# Designing a minibinder against a bacterial HEPN domain-containing protein

Target sequence: MAGPVRPRRSIYCGGGGDRGGLVNSRRDSLYPEDWRVVGRQDWHRIHVMLADGDAEGAGLFLQQALEKFLKAYLLGKGWKLKKVHTLQSLLDEATAHDDAIRPFRGLCEQASAFYMAERYPTLGGTGLELEEVKPLLPEARSLITALFPDEVMQ

Starting binder sequence: LSEEEREELEELEEALENLKSAKNVVKERYEKFMAQAGGGEEDKKEKKKYSKLHQKMIKRIDLWIEFPEEDMEEVEQ

The two are predicted to dock like this:
């Protein structure tokens, strides 16, 4: 059996101020580990943004981290990479493999909306609060741990 | 409608549905908190804080909803 060659590093090129949450100038990886690497990076960025008092940045990277870990989980289950833009849609597909994560749907629905500042740059500074984002982190950590029990989060 | 206009409408409809879904969850979580909160002085202070935050969250989401609704009207002209 010939397996695909695993890339050595993520091709994620996301940065502050660009339009795309995920998409860059290169093709998306099909390897779950690449998505986990970038998911960990985005998780760390949440804490950087919180320390800077940047609620919009924290919310964005929370949405990004959840998306990447959910896609990593699904790709590891044989999912064909799809253009899916809502976290709750990804969660719904993941519940086919682990129904115990269904209670995280509300988290996914709430966090999925944090992408709006990227989608509509003129909405920047619209009053997202740190107190809105911070309480979601423990819940998000629980979801990621349920998907990947070997992840060390924080 | 052109193919580009149809794709744009689909993206705007997804964004609007996503925002409405988030608004519903925010309301449900607030209602559950208020129904379960105690009556002590610390509970009363926490209720007041959350009520103020909730009002801001709803106002922000409603503002975010207006943007794709306006864009959909422009595409459909």
């Amino acid at each position: 059996m010939a397996g695909p060659v695993r890339p050595r590093r993520s091709i994620y090129c996301g940065g502050g101020g660009d339009r795309g949450g995920l998409v860059n100038s290169r093709r998306d990886s099909l390897y779950p580990e690449d998505w986990r690497v970038v998911g960990r990076q985005d998780w760390h960025r949440i804490h950087v943004m919180l320390a800077d008092g940047d609620a919009e940045g924290a919310g964005l990277f929370l949405q990004q981290a959840l998306e990447k870990f959910l896609k990593a989980y699904l790709l590891g289950k044989g999912w064909k990479l799809k253009k899916v833009h809502t976290l709750q849609s990804l969660l719904d597909e993941a519940t086919a493999h682990d129904d115990a994560i269904r209670p995280f749907r509300g988290l996914c629905e709430q966090a999925s909306a944090f992408y709006m500042a990227e989608r509509y740059p003129t909405l920047g500074g619209t009053g997202l609060e740190l107190e809105e984002v911070k309480p979601l982190l423990p819940e998000a950590r629980s979801l990621i741990t349920a998907l990947f029990p070997d992840e060390v989060m924080q | 409608l052109s193919e580009e206009e149809r794709e744009e409408l689909e993206e705007l409809e997804e964004a609007l549905e996503n925002l409405k879904s988030a608004k519903n969850v925010v309301k449900e979580r607030y209602e559950k908190f208020m129904a379960q909160a105690g009556g002590g002085e610390e509970d009363k202070k926490e209720k007041k804080k959350y009520s103020k935050l909730h009002q801001k969250m709803i106002k922000r989401i409603d503002l975010w909803i207006e943007f794709p609704e306006e864009d959909m009207e422009e595409v459909e002209q």

All structures and outcomes here are model predictions, untested by experiment.

## The binder's first helix

Trial 1 introduces Leu19Pro into the starting binder, our baseline, and the predicted effect is strongly negative. Leu19 rests against the target's Met116, whereas the variant has no reliable binding pose. Proline lacks a backbone amide hydrogen and probably distorts the helix as well as removing a hydrophobic contact.

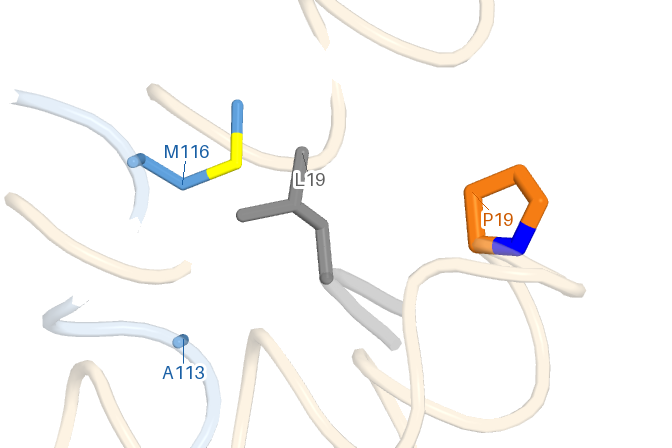
Leu19Pro overlaid on the earlier pose near target Ala113 and Met116, with the old side chain gray, the new one orange and target residues blue. Throughout, dashed lines are the polar contacts of just the one model drawn; the description keeps to bonds found in a majority of the models.

Trial 2 pairs Ser21Lys with Ala22Thr and comes out far behind in the prediction. Ser21 hydrogen-bonds to target Glu109, while Ala22 grazes target Glu109, Gln110 and Ala113. The variant cannot be placed with confidence. Larger side chains may crowd this close approach, though either mutation could be responsible.

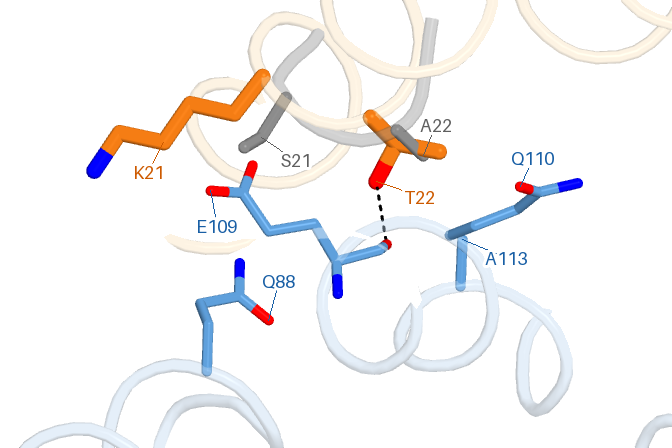
Ser21Lys and Ala22Thr with target Gln88, Glu109, Gln110 and Ala113.

In trial 3, Val25Ile is predicted to strengthen binding. Isoleucine keeps valine's contacts with target Gly106 and Glu109 and also reaches Gln110, so its extra carbon plausibly fills spare room. Elsewhere, the binder's Asp71 gains a hydrogen bond to target Tyr120, while its Leu12 loses contact with that ring. This variant becomes the baseline.

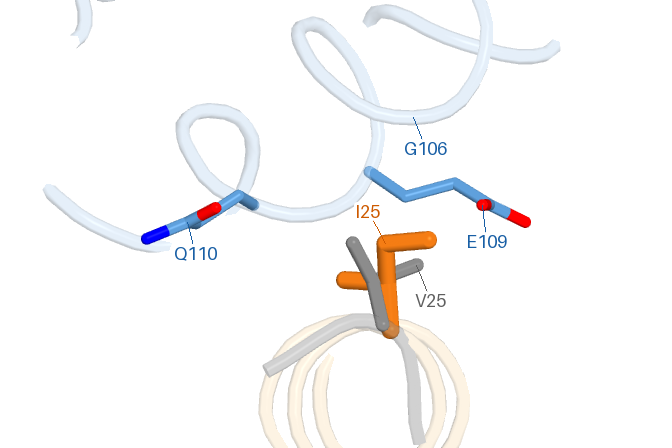
Val25Ile with target Gly106, Glu109 and Gln110.

## The second helix and its neighbors

Trial 4 tests Trp64Ile, and predicted affinity is much lower. The indole lies across target Phe114, Met116, Ala117 and Thr126, whereas isoleucine reaches only Ala117 and Thr122. The binder shifts, and its Asn18 loses hydrogen bonding to target Ser112. A broad ring seems necessary to cover this largely nonpolar patch and hold the pose.

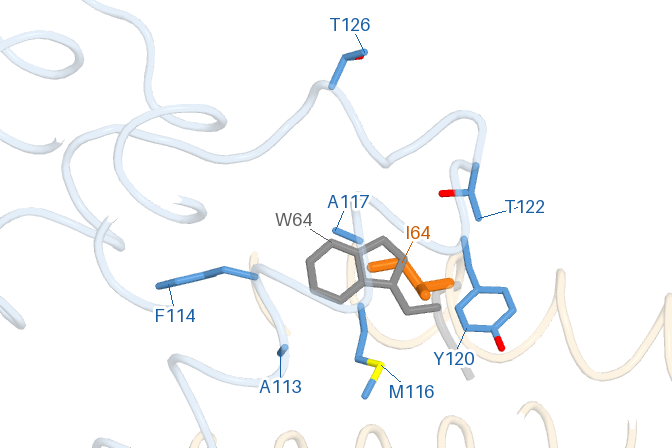
Trp64Ile with target residues including Phe114, Met116, Ala117, Thr122 and Thr126.

Trial 5 combines Arg29Lys, Arg60Glu and Leu63Val, and underperforms badly in silico. Arg29 hydrogen-bonds to target Gln110 and forms a salt bridge with Glu139, Arg60 pairs with target Glu132, and Leu63 makes no lasting contact. No dependable pose remains. Placing glutamate opposite Glu132 suggests charge repulsion, but its effect is not isolated.

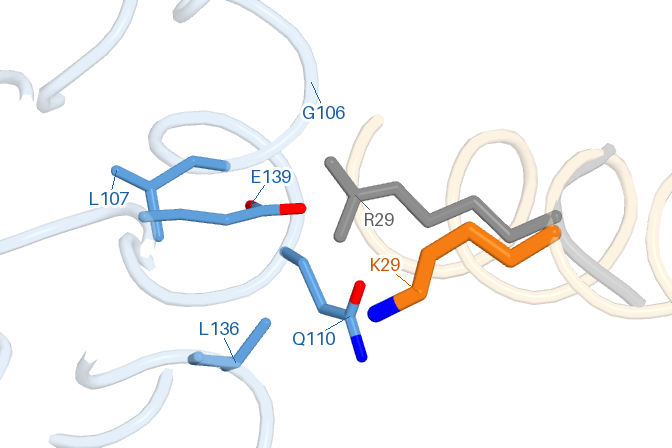
Arg29Lys overlaid on the earlier pose near target Gln110, Leu136 and Glu139.

For Ala15Ser, Trp64Ser and Pro68Gln in trial 6, the predicted effect is sharply negative. Ala15 only brushes target Tyr115, and Pro68 does the same at target Met116 and Tyr120. The variant's placement is uncertain. Losing the tryptophan is the likeliest cause, since trial 4 shows the cost of replacing it alone.

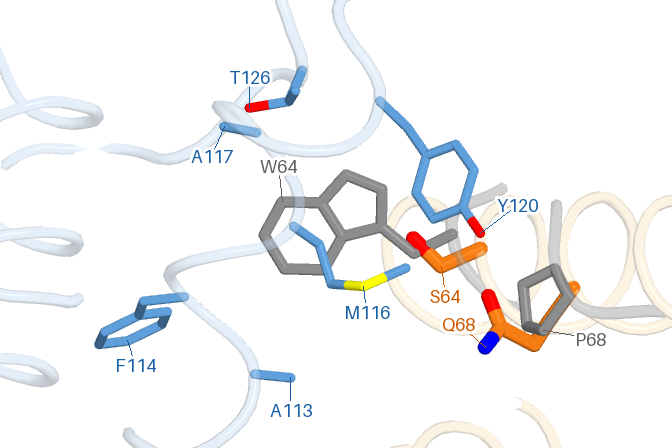
Trp64Ser and Pro68Gln overlaid on the earlier pose near target Phe114, Met116, Ala117 and Tyr120.

Trial 7, with Leu19Asn, Gly39Asn and Phe67Tyr, falls far behind in the prediction. In the baseline, Leu19 meets target Ala113 and Met116, Phe67 meets target Tyr120 and Thr122, and Gly39 sits in a loop without a stable target contact. No convincing pose emerges. A polar amide may suit leucine's nonpolar site poorly, although the mutations cannot be separated.

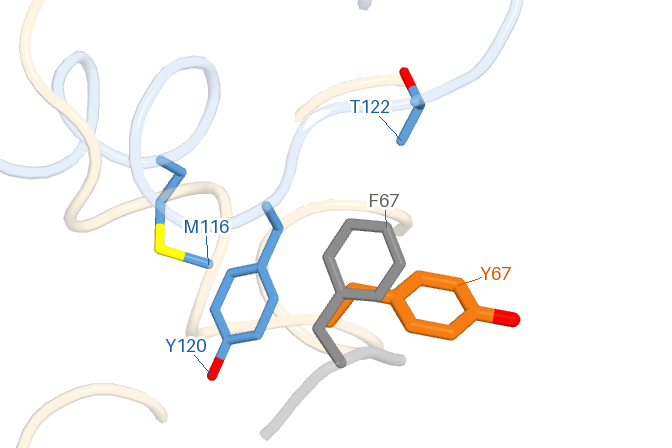
Phe67Tyr overlaid on the earlier pose near target Met116, Tyr120 and Thr122.

## Around target Glu109 and Ser112

Trial 8 makes Ser21Ala, and predicted affinity is essentially unchanged. Alanine gives up the hydrogen bond to target Glu109 and only skims that residue and Gln88. The bond appears dispensable, perhaps because water can satisfy the glutamate equally well. The baseline keeps serine.

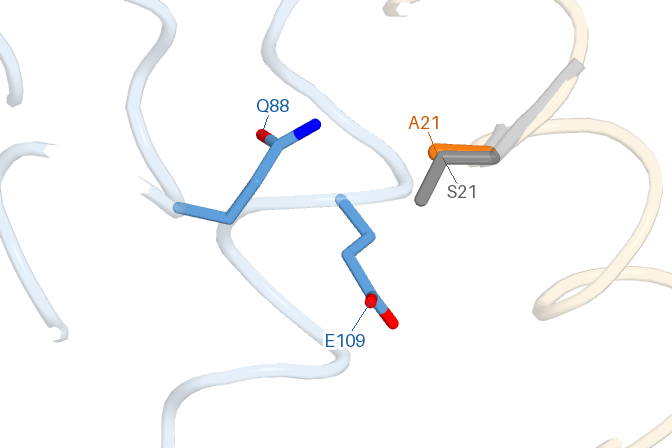
Ser21Ala with target Gln88 and Glu109.

Ile25His, in trial 9, is predicted to weaken binding greatly. Histidine still touches target Gly106 and Gln110 but loses Glu109, and the binder's Asn18 loses its hydrogen bond to the backbone of target Ser112. A flat, polar ring probably fits here less well than a compact aliphatic side chain.

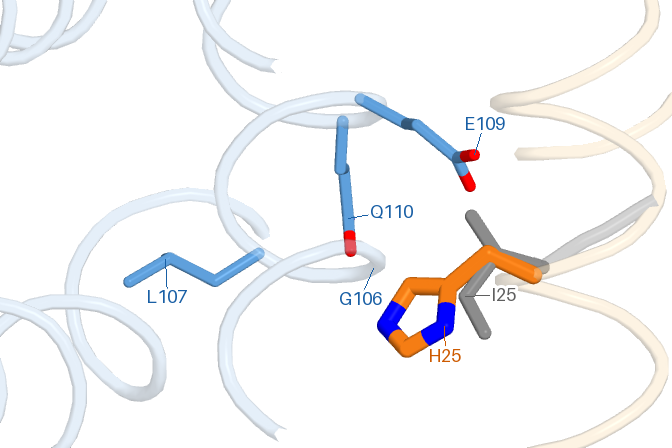
Ile25His with target Gly106, Leu107, Glu109 and Gln110.

Trial 10 brings together Glu11Tyr, Asn18His and Arg29Tyr, and heavily underperforms in silico. Glu11 and Arg29 form salt bridges with target Lys83 and Glu139, respectively, while Asn18 hydrogen-bonds to target Gln88 and Ser112. The variant has no well-defined pose. Rings may be unable to reproduce these polar contacts, but no single mutation can be blamed.

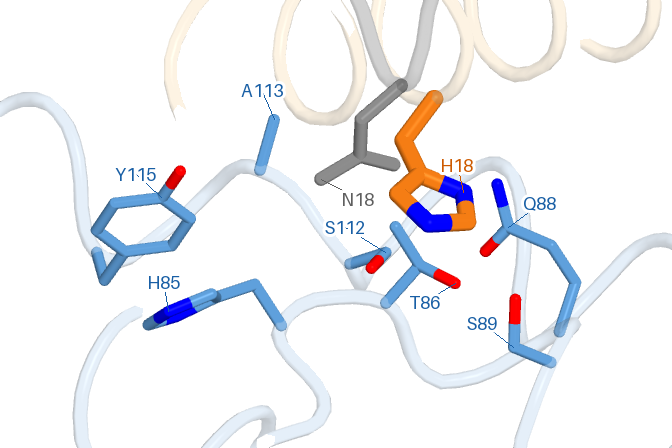
Asn18His overlaid on the earlier pose near target Thr86, Gln88 and Ser112.

## Contacts along both helices

In trial 11, Ala22Ser and Leu53Phe give a much lower predicted affinity. Ala22 lightly touches target Glu109, and Leu53 lies against target Glu129 and Glu131. With no trustworthy pose for the variant, the contacts do not explain so large a loss.

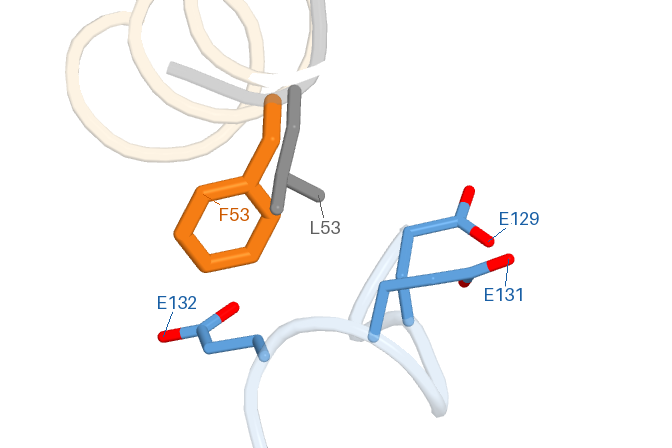
Leu53Phe overlaid on the earlier pose near target Glu129, Glu131 and Glu132.

Trial 12 makes Glu14Leu, Asn18Asp and Leu53Phe, and the predicted effect is severely negative. Glu14 and Asn18 both rest on target Thr86, and the variant again lacks a credible pose. Aspartate cannot donate hydrogen bonds as asparagine does, which may matter beside target Ser112. However, Leu53Phe is shared with trial 11 and is also a suspect.

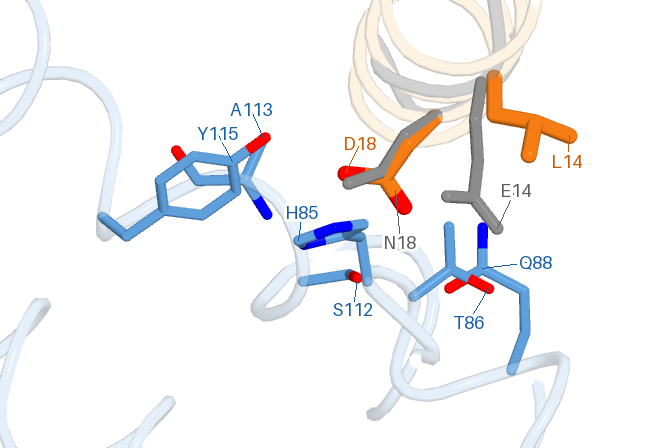
Asn18Asp and Glu14Leu overlaid on the earlier pose near target His85, Thr86, Gln88 and Ser112.

The combination of Leu19Ile, Arg60His and Phe67Tyr in trial 13 comes out far behind in the prediction. Arg60 runs along target Thr126 and Leu128 and pairs with Glu132, and histidine is probably too short and too weakly charged to replace it. Isoleucine's branching could also disturb the fit against target Met116. The pose is too uncertain to distinguish these explanations.

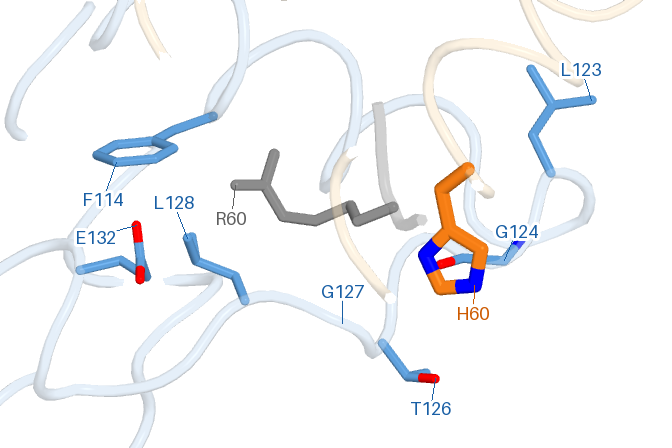
Arg60His with target residues including Thr126, Gly127, Leu128 and Glu132.

## Around target His85, Tyr115 and Tyr120

Trial 14 introduces Glu11Arg, Leu12Gln and Ala15Val, which together are predicted to weaken binding substantially. Leu12 and Ala15 make only glancing contact with target Tyr120 and Tyr115, respectively, and the variant finds no reliable pose. Arginine would turn Glu11's attraction to target Lys83 into repulsion, one possible cause.

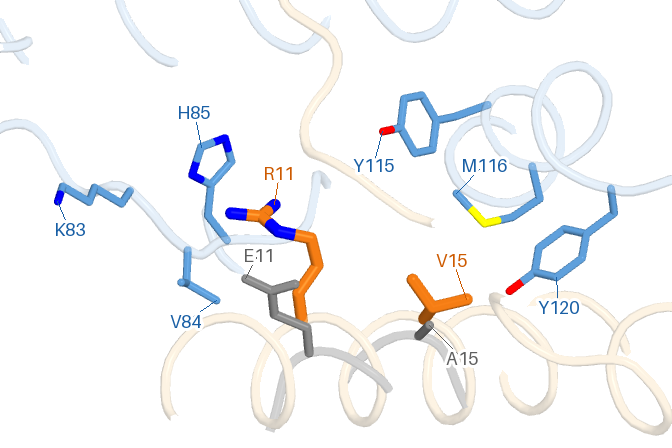
Glu11Arg and Ala15Val with target residues including Lys83, His85, Tyr115 and Tyr120.

Trial 15 pairs Ile25Val with Pro68Val and outperforms the baseline in silico. Restoring Val25 gives up the contact with target Gln110, but Val68 settles against target Tyr120, which proline hardly reached. The binder's Trp64 now meets that ring too. This design differs from the start only by Pro68Val, so the gain over the start belongs to that mutation, perhaps through closer packing and a more regular helix. Both mutations are carried forward.

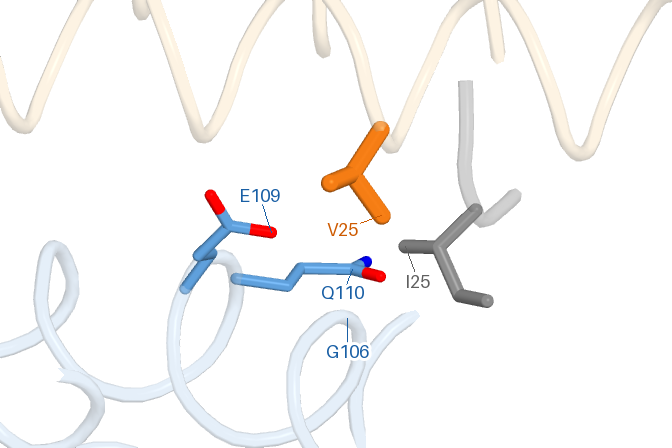
Ile25Val with target Gly106, Glu109 and Gln110.

With Glu14Asp, Ala15Phe and Phe67Tyr in trial 16, predicted affinity is higher. Asp14 preserves the hydrogen bond to target His85, and Tyr67 stays on target Tyr120 while losing Arg6. Where alanine touched only target Ile11, Phe15 spreads over target Tyr115, Met116 and Arg119. This added packing is a plausible source of the gain, though it is not isolated. Tyr67 is evidently tolerated here, despite its presence in trials 7 and 13. All three mutations enter the baseline.

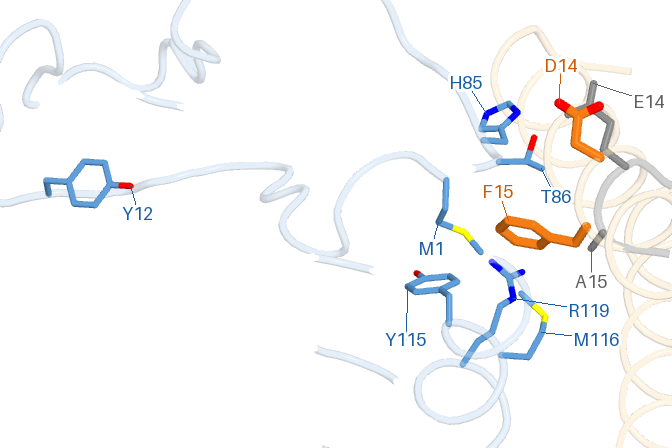
Ala15Phe and Glu14Asp with target residues including His85, Tyr115, Met116 and Arg119.

Trial 17 tests Glu11Gln, and the predicted effect is neutral. Glutamine stays against target His85 but loses the salt bridge that Glu11 now makes with target Arg119. The binder's Asp71 pairs with that arginine instead, which may compensate. The baseline keeps Glu11.

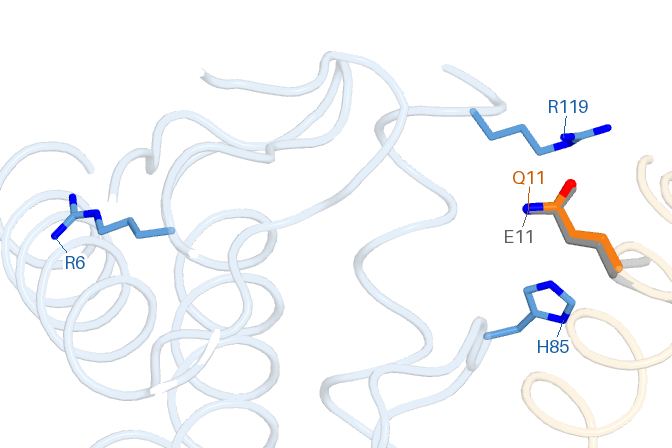
Glu11Gln with target Arg6, His85 and Arg119.

## What this target wants from a binder

The best design is that of trial 16, carrying Glu14Asp, Ala15Phe, Phe67Tyr and Pro68Val. It comes out far ahead of the start in the prediction, with a confidently modelled interface.

Final binder sequence: LSEEEREELEELEDFLENLKSAKNVVKERYEKFMAQAGGGEEDKKEKKKYSKLHQKMIKRIDLWIEYVEEDMEEVEQ

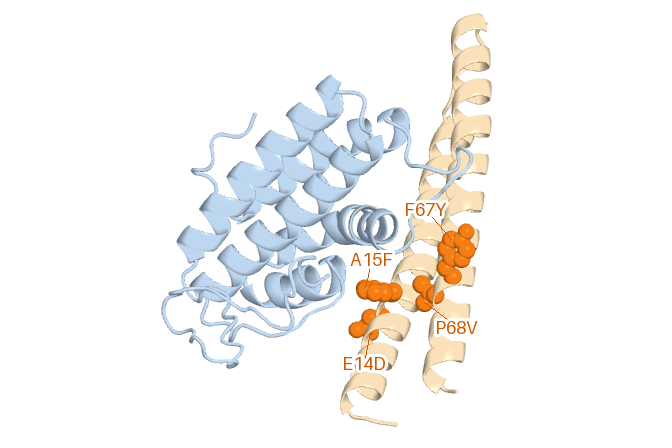
The final complex, with the target pale blue, the binder pale orange and side chains that differ from the start as orange spheres.

The predictions favor hydrophobic coverage of the target's Tyr115 to Tyr120 region. On the binder, this means tryptophan at 64, leucine at 19, valine at 68 and an aromatic ring at 67, probably helped by phenylalanine at 15. Binder position 25 suits valine or isoleucine against target Gly106 and Glu109.

Around this core, the favored design keeps Asn18 hydrogen-bonded to target Ser112 and Asp14 to target His85. Its Arg29, Lys56 and Arg60 pair with target Glu139, Glu129 and Glu132, respectively. Support for these polar positions is less direct, because none was mutated alone. Binder positions 11 and 21 tolerate glutamine and alanine, respectively.

The predictions argue against proline at binder position 19, histidine at 25 and smaller side chains at 64. More tentatively, they disfavor enlarging the binder's Ala22 or Leu53, replacing its Asn18, or removing the positive charge that faces the target's glutamates.